The target is a nuclear transport factor 2 family protein from Alphaproteobacteria.

Target sequence: MTTPAIVSAVIAAVNGGNLPGFLDLFDTMGVVDDWGSVYRGHEAIRAWSDRELIGVAANFTLKDAQQHGDTAWMRVQVGGNGFTGPSRFAFAMHDGRIVRMTITAD

Starting nanobody, numbered sequentially like the target: DVQLQESGGGLVQAGGSLRLSCAASGSSLTDFRVGWWRQAPGKEREFVARIDYDGETFLADSVKGRFTISIDSAENTLALQMNRLKPEDTAVYYCFAYRLAAYWGQGTQVTVSS

The predicted pose of the binder on its target:
Amino acid sequence: MTTPAIVSAVIAAVNGGNLPGFLDLFDTMGVVDDWGSVYRGHEAIRAWSDRELIGVAANFTLKDAQQHGDTAWMRVQVGGNGFTGPSRFAFAMHDGRIVRMTITAD
Amino acid sequence: DVQLQESGGGLVQAGGSLRLSCAASGSSLTDFRVGWWRQAPGKEREFVARIDYDGETFLADSVKGRFTISIDSAENTLALQMNRLKPEDTAVYYCFAYRLAAYWGQGTQVTVSS
């Protein structure tokens, strides 16, 4: 299995607690769509990550991933914050940067 | 981990009301986005309502004005008050707690007869 580069980078940033590295993966106008809640731009994504992701020490274990051109997805087991569960992340990209990351609870 | 248990489902006539309850253990519901989805036979699971961390509520258009979602943090329970029920509301209703991933209860059946 060959893990898409963007998937590897996201997991490494999250698991390493690397907020600047995580934000750098996003276009400056990039969007996080967290199960219908939308955060646009690095400042909004930082605040969201502080509350929901890196700031709460979330940890991802990869289950599966694929990439098709400028889109990719991953299925991960989320842990680290006393809550564990499966999740799905989809990435839309442009010029190697994330323009939209969509999280669904599946 | 959080454990979720739904109750309050049943058979009701169109126009009637039901109150669903979701009891949580293992973690406080206030640590999650919490809510309800439903699934009718042969259909995809459908969003019904949720409460975000800040207490803000969101309801699907199909239930606005008829359903109310609330949380009792002292009892660690989530409730869905369903009024003016229609046959189209017939479904299994699932409680969820969400933070990057969702945990689901087992579901409770609501059947609305015409």

All structures and outcomes here are computed predictions, and none is confirmed by experiment.

What F to S at position 96 and Y to W at position 98 do together, basically, is reduce predicted binding. Both CDR3 residues start out against the target's W35, and Y98 also hydrogen bonds to the target's D34. The small, polar serine makes no lasting contact, while tryptophan keeps W35 but lets go of D34. The binder's D1 and R33 lose hydrogen bonds too, so the disturbance spreads.

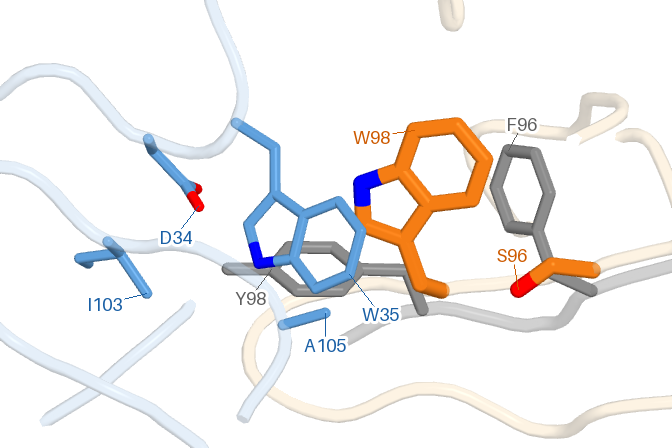
F96S and Y98W near target D34 and W35, with old side chains gray, new ones orange and target residues blue. These views use one predicted model apiece and draw its polar contacts as dashes; the text follows the consensus of the predictions, so the two can differ.

As a result of Y to W at position 98 and A to V at position 101, predicted affinity is neither gained nor lost. This time W98 bonds to the target's D34 and lies against its W35, I103, T104 and A105. Valine extends alanine's contact with target G85 to V78 and T84, but the binder's L100 loses V78. The added contacts bring no net benefit, and the starting design remains the running best.

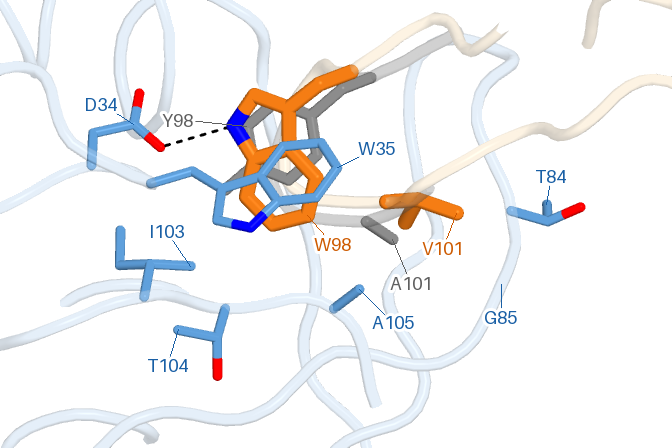
Y98W and A101V near target D34, W35, T84 and G85.

R to K at position 33 with Y to R at position 98 — predicted call: far worse. R33, in CDR1, forms a salt bridge with the target's D34 and hydrogen bonds to its S37 and the backbone of D34 and W35. The variant cannot be placed reliably, so its contacts are unknown. Lysine preserves the charge, which makes the loss of the ring at 98 a plausible cause.

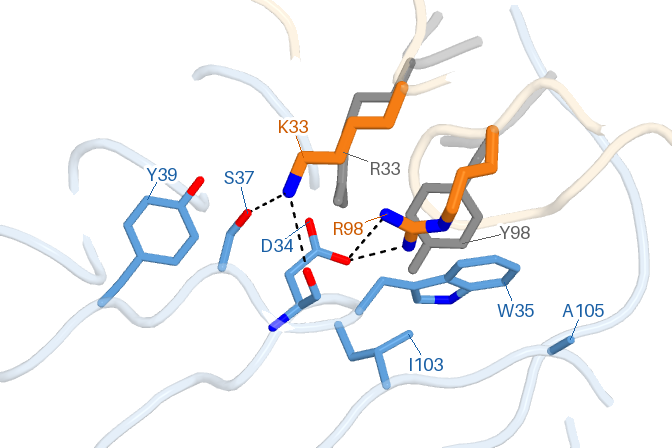
R33K and Y98R near target D34, W35 and S37.

What R to V at position 33 and Y to V at position 98 do is cut predicted binding sharply. No dependable binding mode emerges. Valine is short and has no side-chain hydrogen bond donor, so it probably replaces neither residue's hold on the target's D34.

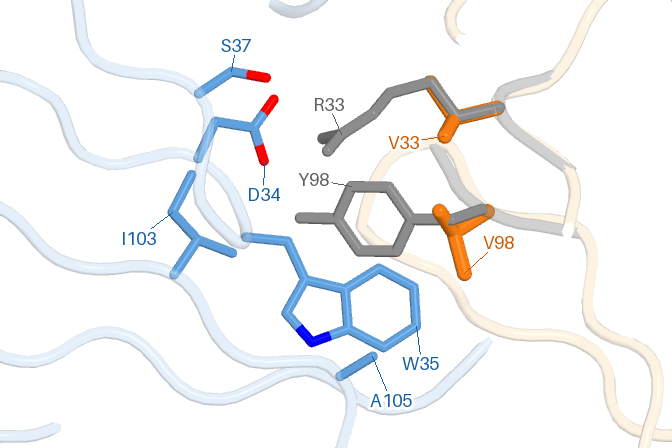
R33V and Y98V laid onto the earlier design's pose, near target D34, W35 and S37.

With A to Q at position 97 and R to E at position 99, much of the predicted affinity is lost. In CDR3, A97 has no consistent target contact, whereas R99 forms a salt bridge with the target's E52. The variant's placement is uncertain, but glutamate would turn that attraction into repulsion. The bulkier glutamine may also contribute.

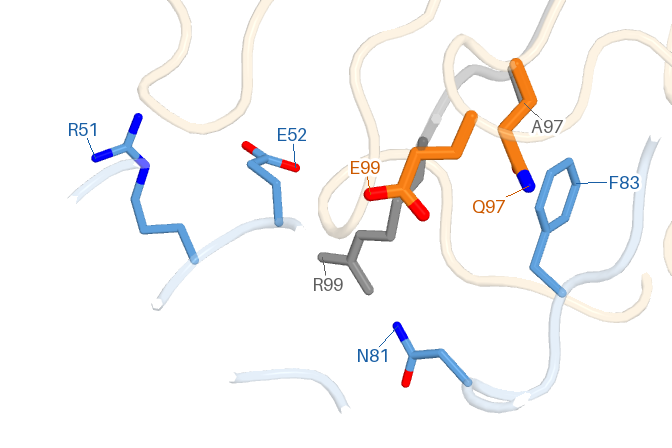
A97Q and R99E laid onto the earlier design's pose, near target R51, E52 and F83.

R to I at position 50 with Y to W at position 103 — predicted call: much worse. The binder's R50, in CDR2, only grazes the target's S37, and its Y103, in CDR3, rests on the target's F83. The modelled complex is unreliable. Tryptophan may be too bulky there, or R50 may matter more than its faint contact suggests.

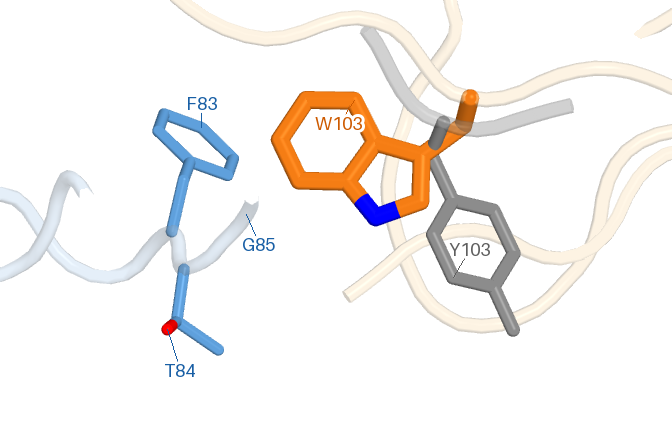
Y103W near target F83, T84 and G85.

What R to E at position 50 and Y to D at position 103 do, basically, is weaken predicted binding greatly. Again the binder finds no convincing position. Aspartate is a poor partner for the nonpolar ring of target F83, and the added negative charge may be unwelcome on a surface carrying D34 and E52.

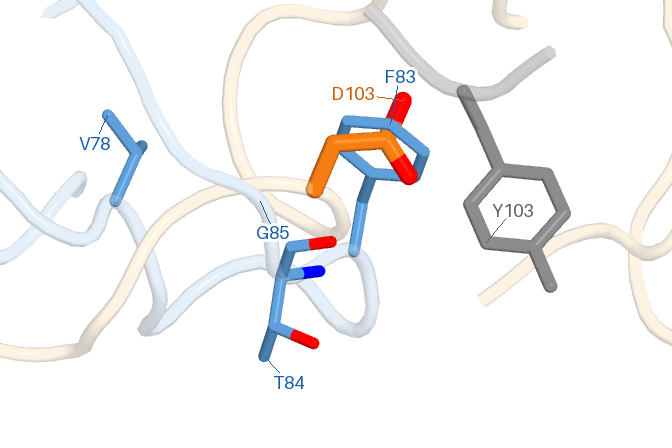
R50E and Y103D laid onto the earlier design's pose, near target F83, T84 and G85.

As a result of R to Y at position 33 and Y to S at position 53, predicted affinity falls steeply. The binder's Y53, in CDR2, both leans on and hydrogen bonds to the target's E52. The new contacts are unresolved, but serine is probably too short to do the same, and tyrosine at 33 brings no charge to meet the target's D34.

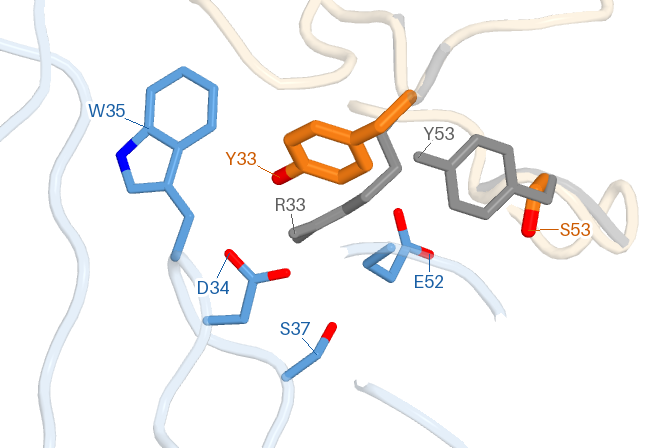
R33Y and Y53S laid onto the earlier design's pose, near target D34, S37 and E52.

F to I at position 96 with Y to W at position 98 — predicted call: worse. Like serine, isoleucine loses the contact with target W35, and W98 keeps W35 but not D34. Since W98 is tolerated in the variant that retains F96, losing phenylalanine is the likelier problem. A hydrophobic side chain alone seems insufficient at 96.

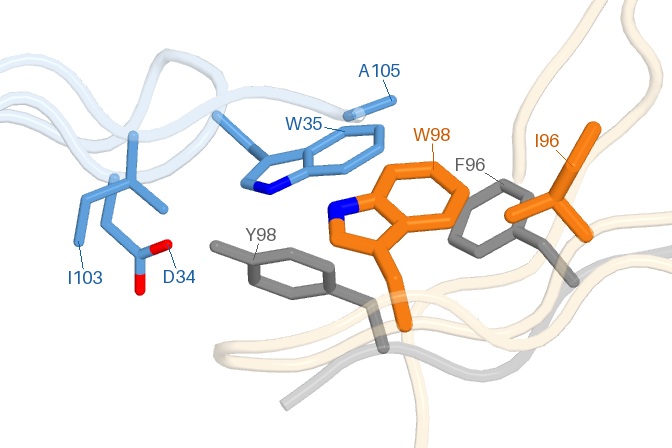
F96I and Y98W near target D34 and W35.

What Y to F at position 98 and A to I at position 102 do is lower predicted binding substantially. A102, in CDR3, sits against the target's W35 and A105. With no trustworthy structure for the variant, two explanations stay open: phenylalanine lacks the hydroxyl that can bond to target D34, and isoleucine may overfill alanine's space.

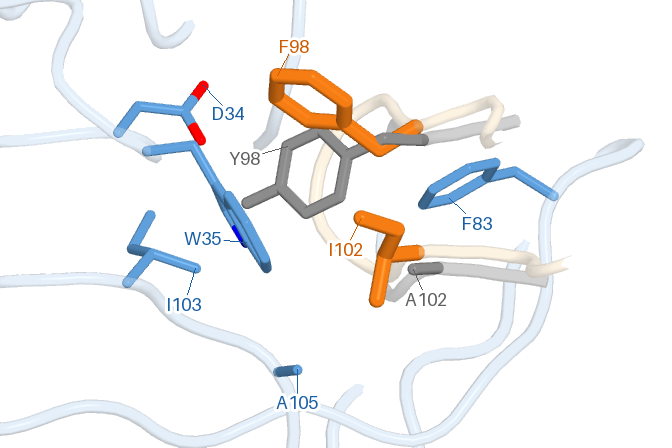
Y98F and A102I near target D34, W35 and A105.

Following F to I at position 96 and A to G at position 102, predicted affinity is lost. The binder's orientation is unclear. Both original residues touch the target's W35, so removing a ring and a methyl group probably leaves it less well covered. Glycine may also loosen the loop.

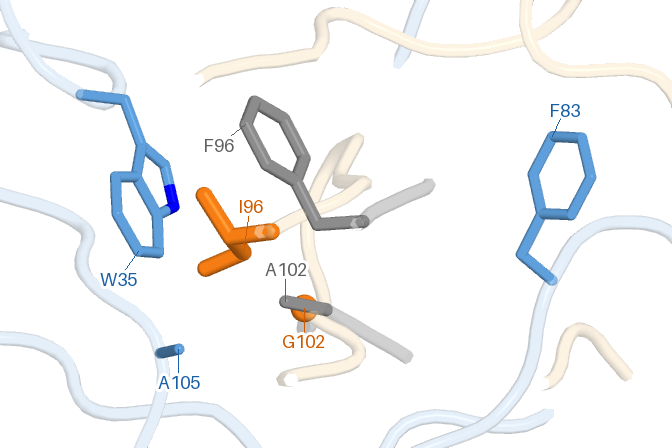
F96I and A102G near target W35, F83 and A105.

D to Y at position 52 with F to L at position 96 — predicted call: far worse. The binder's D52, in CDR2, makes only marginal contact with the target's S37, and the variant yields no credible complex. Leucine removes the aromatic partner of target W35 at 96, though crowding by the new tyrosine could matter as well.

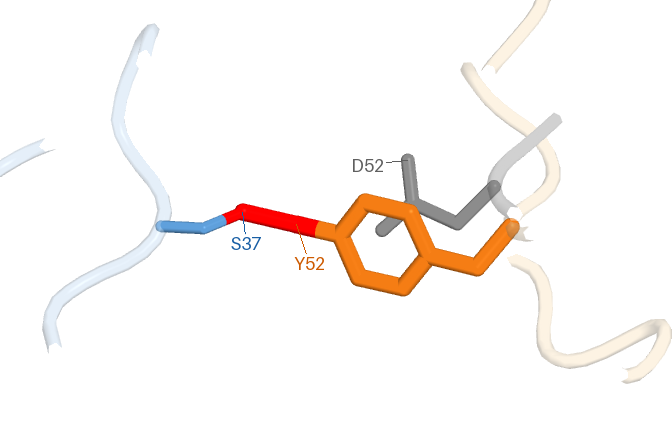
D52Y near target S37.

What R to H at position 50 and L to I at position 100 do, basically, is reduce predicted binding heavily. L100, in CDR3, nestles against the target's W48 and V78 while its backbone bonds to the target's S87. The variant's fit is undetermined. Isoleucine branches closer to the backbone and may suit this spot poorly, but the loss of R50 cannot be ruled out.

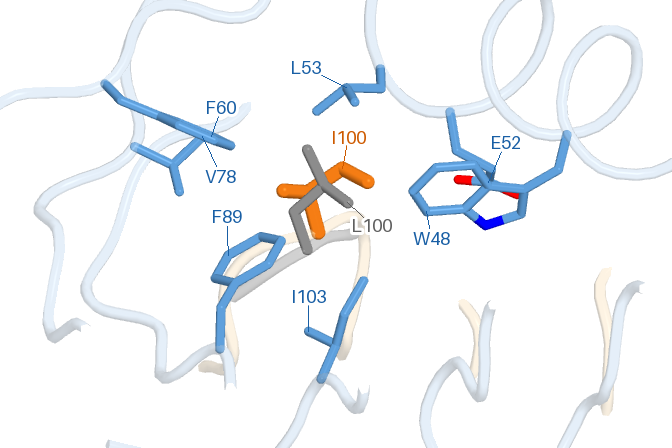
L100I near target W48, L53 and V78.

As a result of Y to I at position 98 and R to Y at position 99, predicted affinity drops a long way. The model settles on no clear arrangement. The likely cost is two neighboring polar links: isoleucine cannot hydrogen bond to target D34 through its side chain, and tyrosine cannot form a salt bridge with target E52.

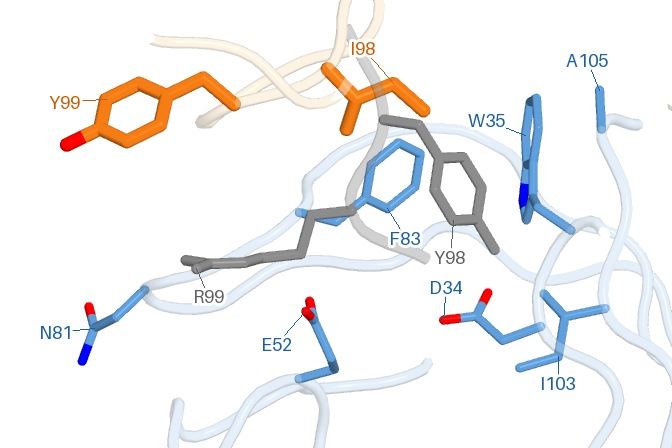
Y98I and R99Y near target D34, W35 and E52.

T to I at position 57 with Y to I at position 103 — predicted call: better. Position 57, in CDR2, has no lasting target contact before or after. Isoleucine at 103 rests on the target's F83 as tyrosine does, so a ring appears unnecessary there. The binder's D1 loses a hydrogen bond to target T84, and the contacts do not explain the gain. Both mutations are carried forward in the new running best.

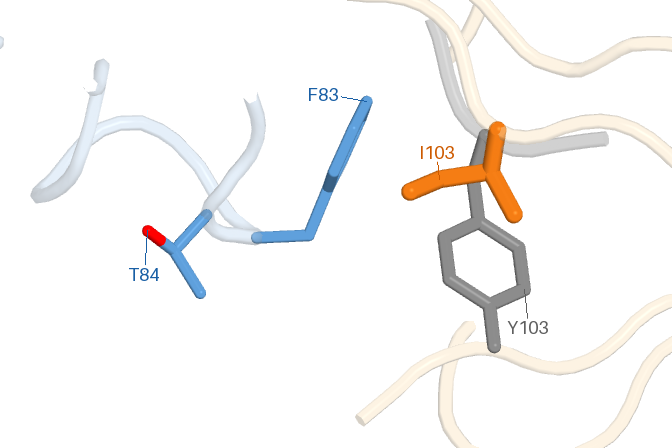
Y103I near target F83 and T84.

What F to V at position 32 and Y to L at position 98 do is leave predicted binding far below the running best. Valine, in CDR1, keeps phenylalanine's contact with target F83. Leucine still touches target W35 but loses D34, and the binder's W37 and F96 come off W35. New contacts from the binder's A97 to F83 and its L100 backbone to W35 apparently do not compensate.

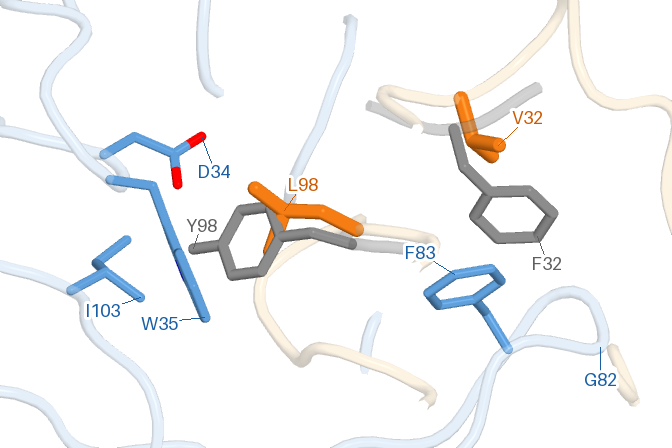
F32V and Y98L near target D34, W35 and F83.

With R to Y at position 33 and A to G at position 101, a large share of predicted affinity is lost. The variant has no well-defined placement. Tyrosine probably cannot reproduce R33's bonds to the target's S37 and the backbone of D34 and W35, and glycine removes the methyl group facing target G85.

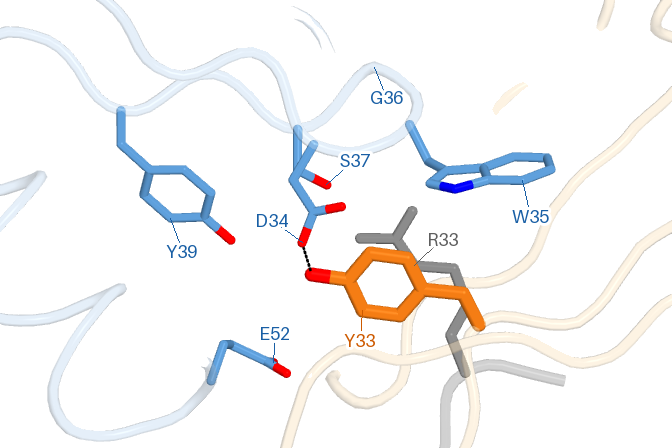
R33Y near target D34, W35 and S37.

R to S at position 33 with R to K at position 50 — predicted call: much worse. Serine holds none of R33's contacts. K50 bonds to the backbone of target W35, where R50 only brushes G36 and S37, and the binder's Y53 gains a bond to target Y39. These seem a poor exchange for the network at position 33.

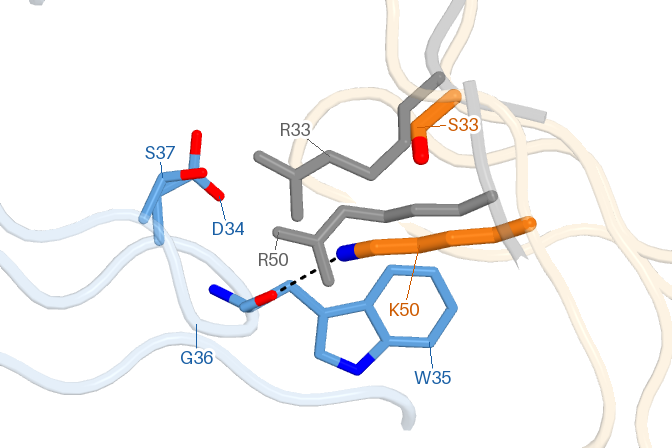
R33S and R50K near target D34, W35 and S37.

What R to K at position 33 and A to V at position 102 do, basically, is boost predicted binding. Lysine keeps the bonds to target S37 and the D34 backbone, and lies against W35 instead of bonding to its backbone. Valine touches target W35 and A105, where alanine in the running best reaches only W35. The binder's D1 regains its bond to target T84 and its Y98 reaches target I103, while its W37 and W104 leave W35 and its R99 leaves F83. Snugger nonpolar packing may explain the gain, though neither mutation is tested alone. Both are kept.

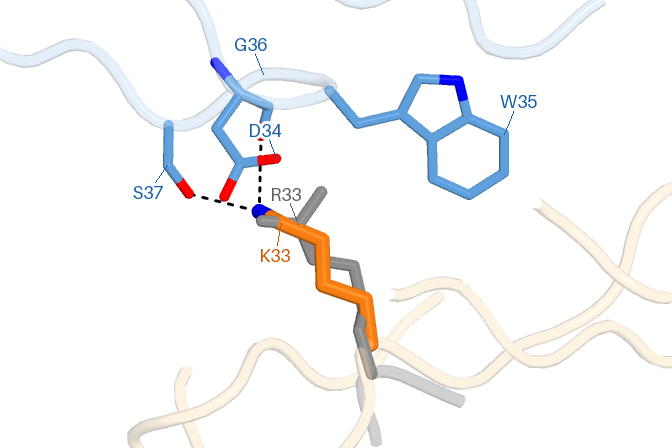
R33K near target D34, W35, G36 and S37.

The overall best design carries K33, I57, V102 and I103. It is predicted to bind far better than the start, with a confidently modelled interface.

Final sequence: DVQLQESGGGLVQAGGSLRLSCAASGSSLTDFKVGWWRQAPGKEREFVARIDYDGEIFLADSVKGRFTISIDSAENTLALQMNRLKPEDTAVYYCFAYRLAVIWGQGTQVTVSS

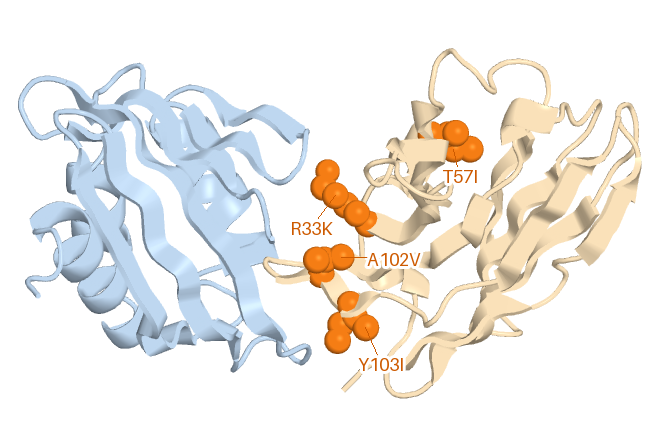
The final complex, with the target pale blue, the binder pale orange and side chains that differ from the start as orange spheres.

The predictions favor a binder that surrounds the target's W35 and hydrogen bonds to D34 beside it. That means phenylalanine at 96, an aromatic hydrogen bond donor at 98 (tyrosine, with tryptophan tolerated in one pairing), a long positive side chain at 33 and a compact nonpolar one such as valine at 102. They also favor keeping the binder's R99 and Y53 against target E52, and its L100 against target W48, L53 and V78. The target's F83 suits nonpolar partners, here the binder's V2, F32, A101 and I103.

The predictions disfavor short or uncharged residues at 33, nonaromatic ones at 96 and side chains at 98 that lack either the ring or the donor. Replacing R50, placing acids at 99 or 103, and putting glycine at 101 or 102 also look risky. Every mutation is tried as part of a pair, so these preferences at single positions remain inferences.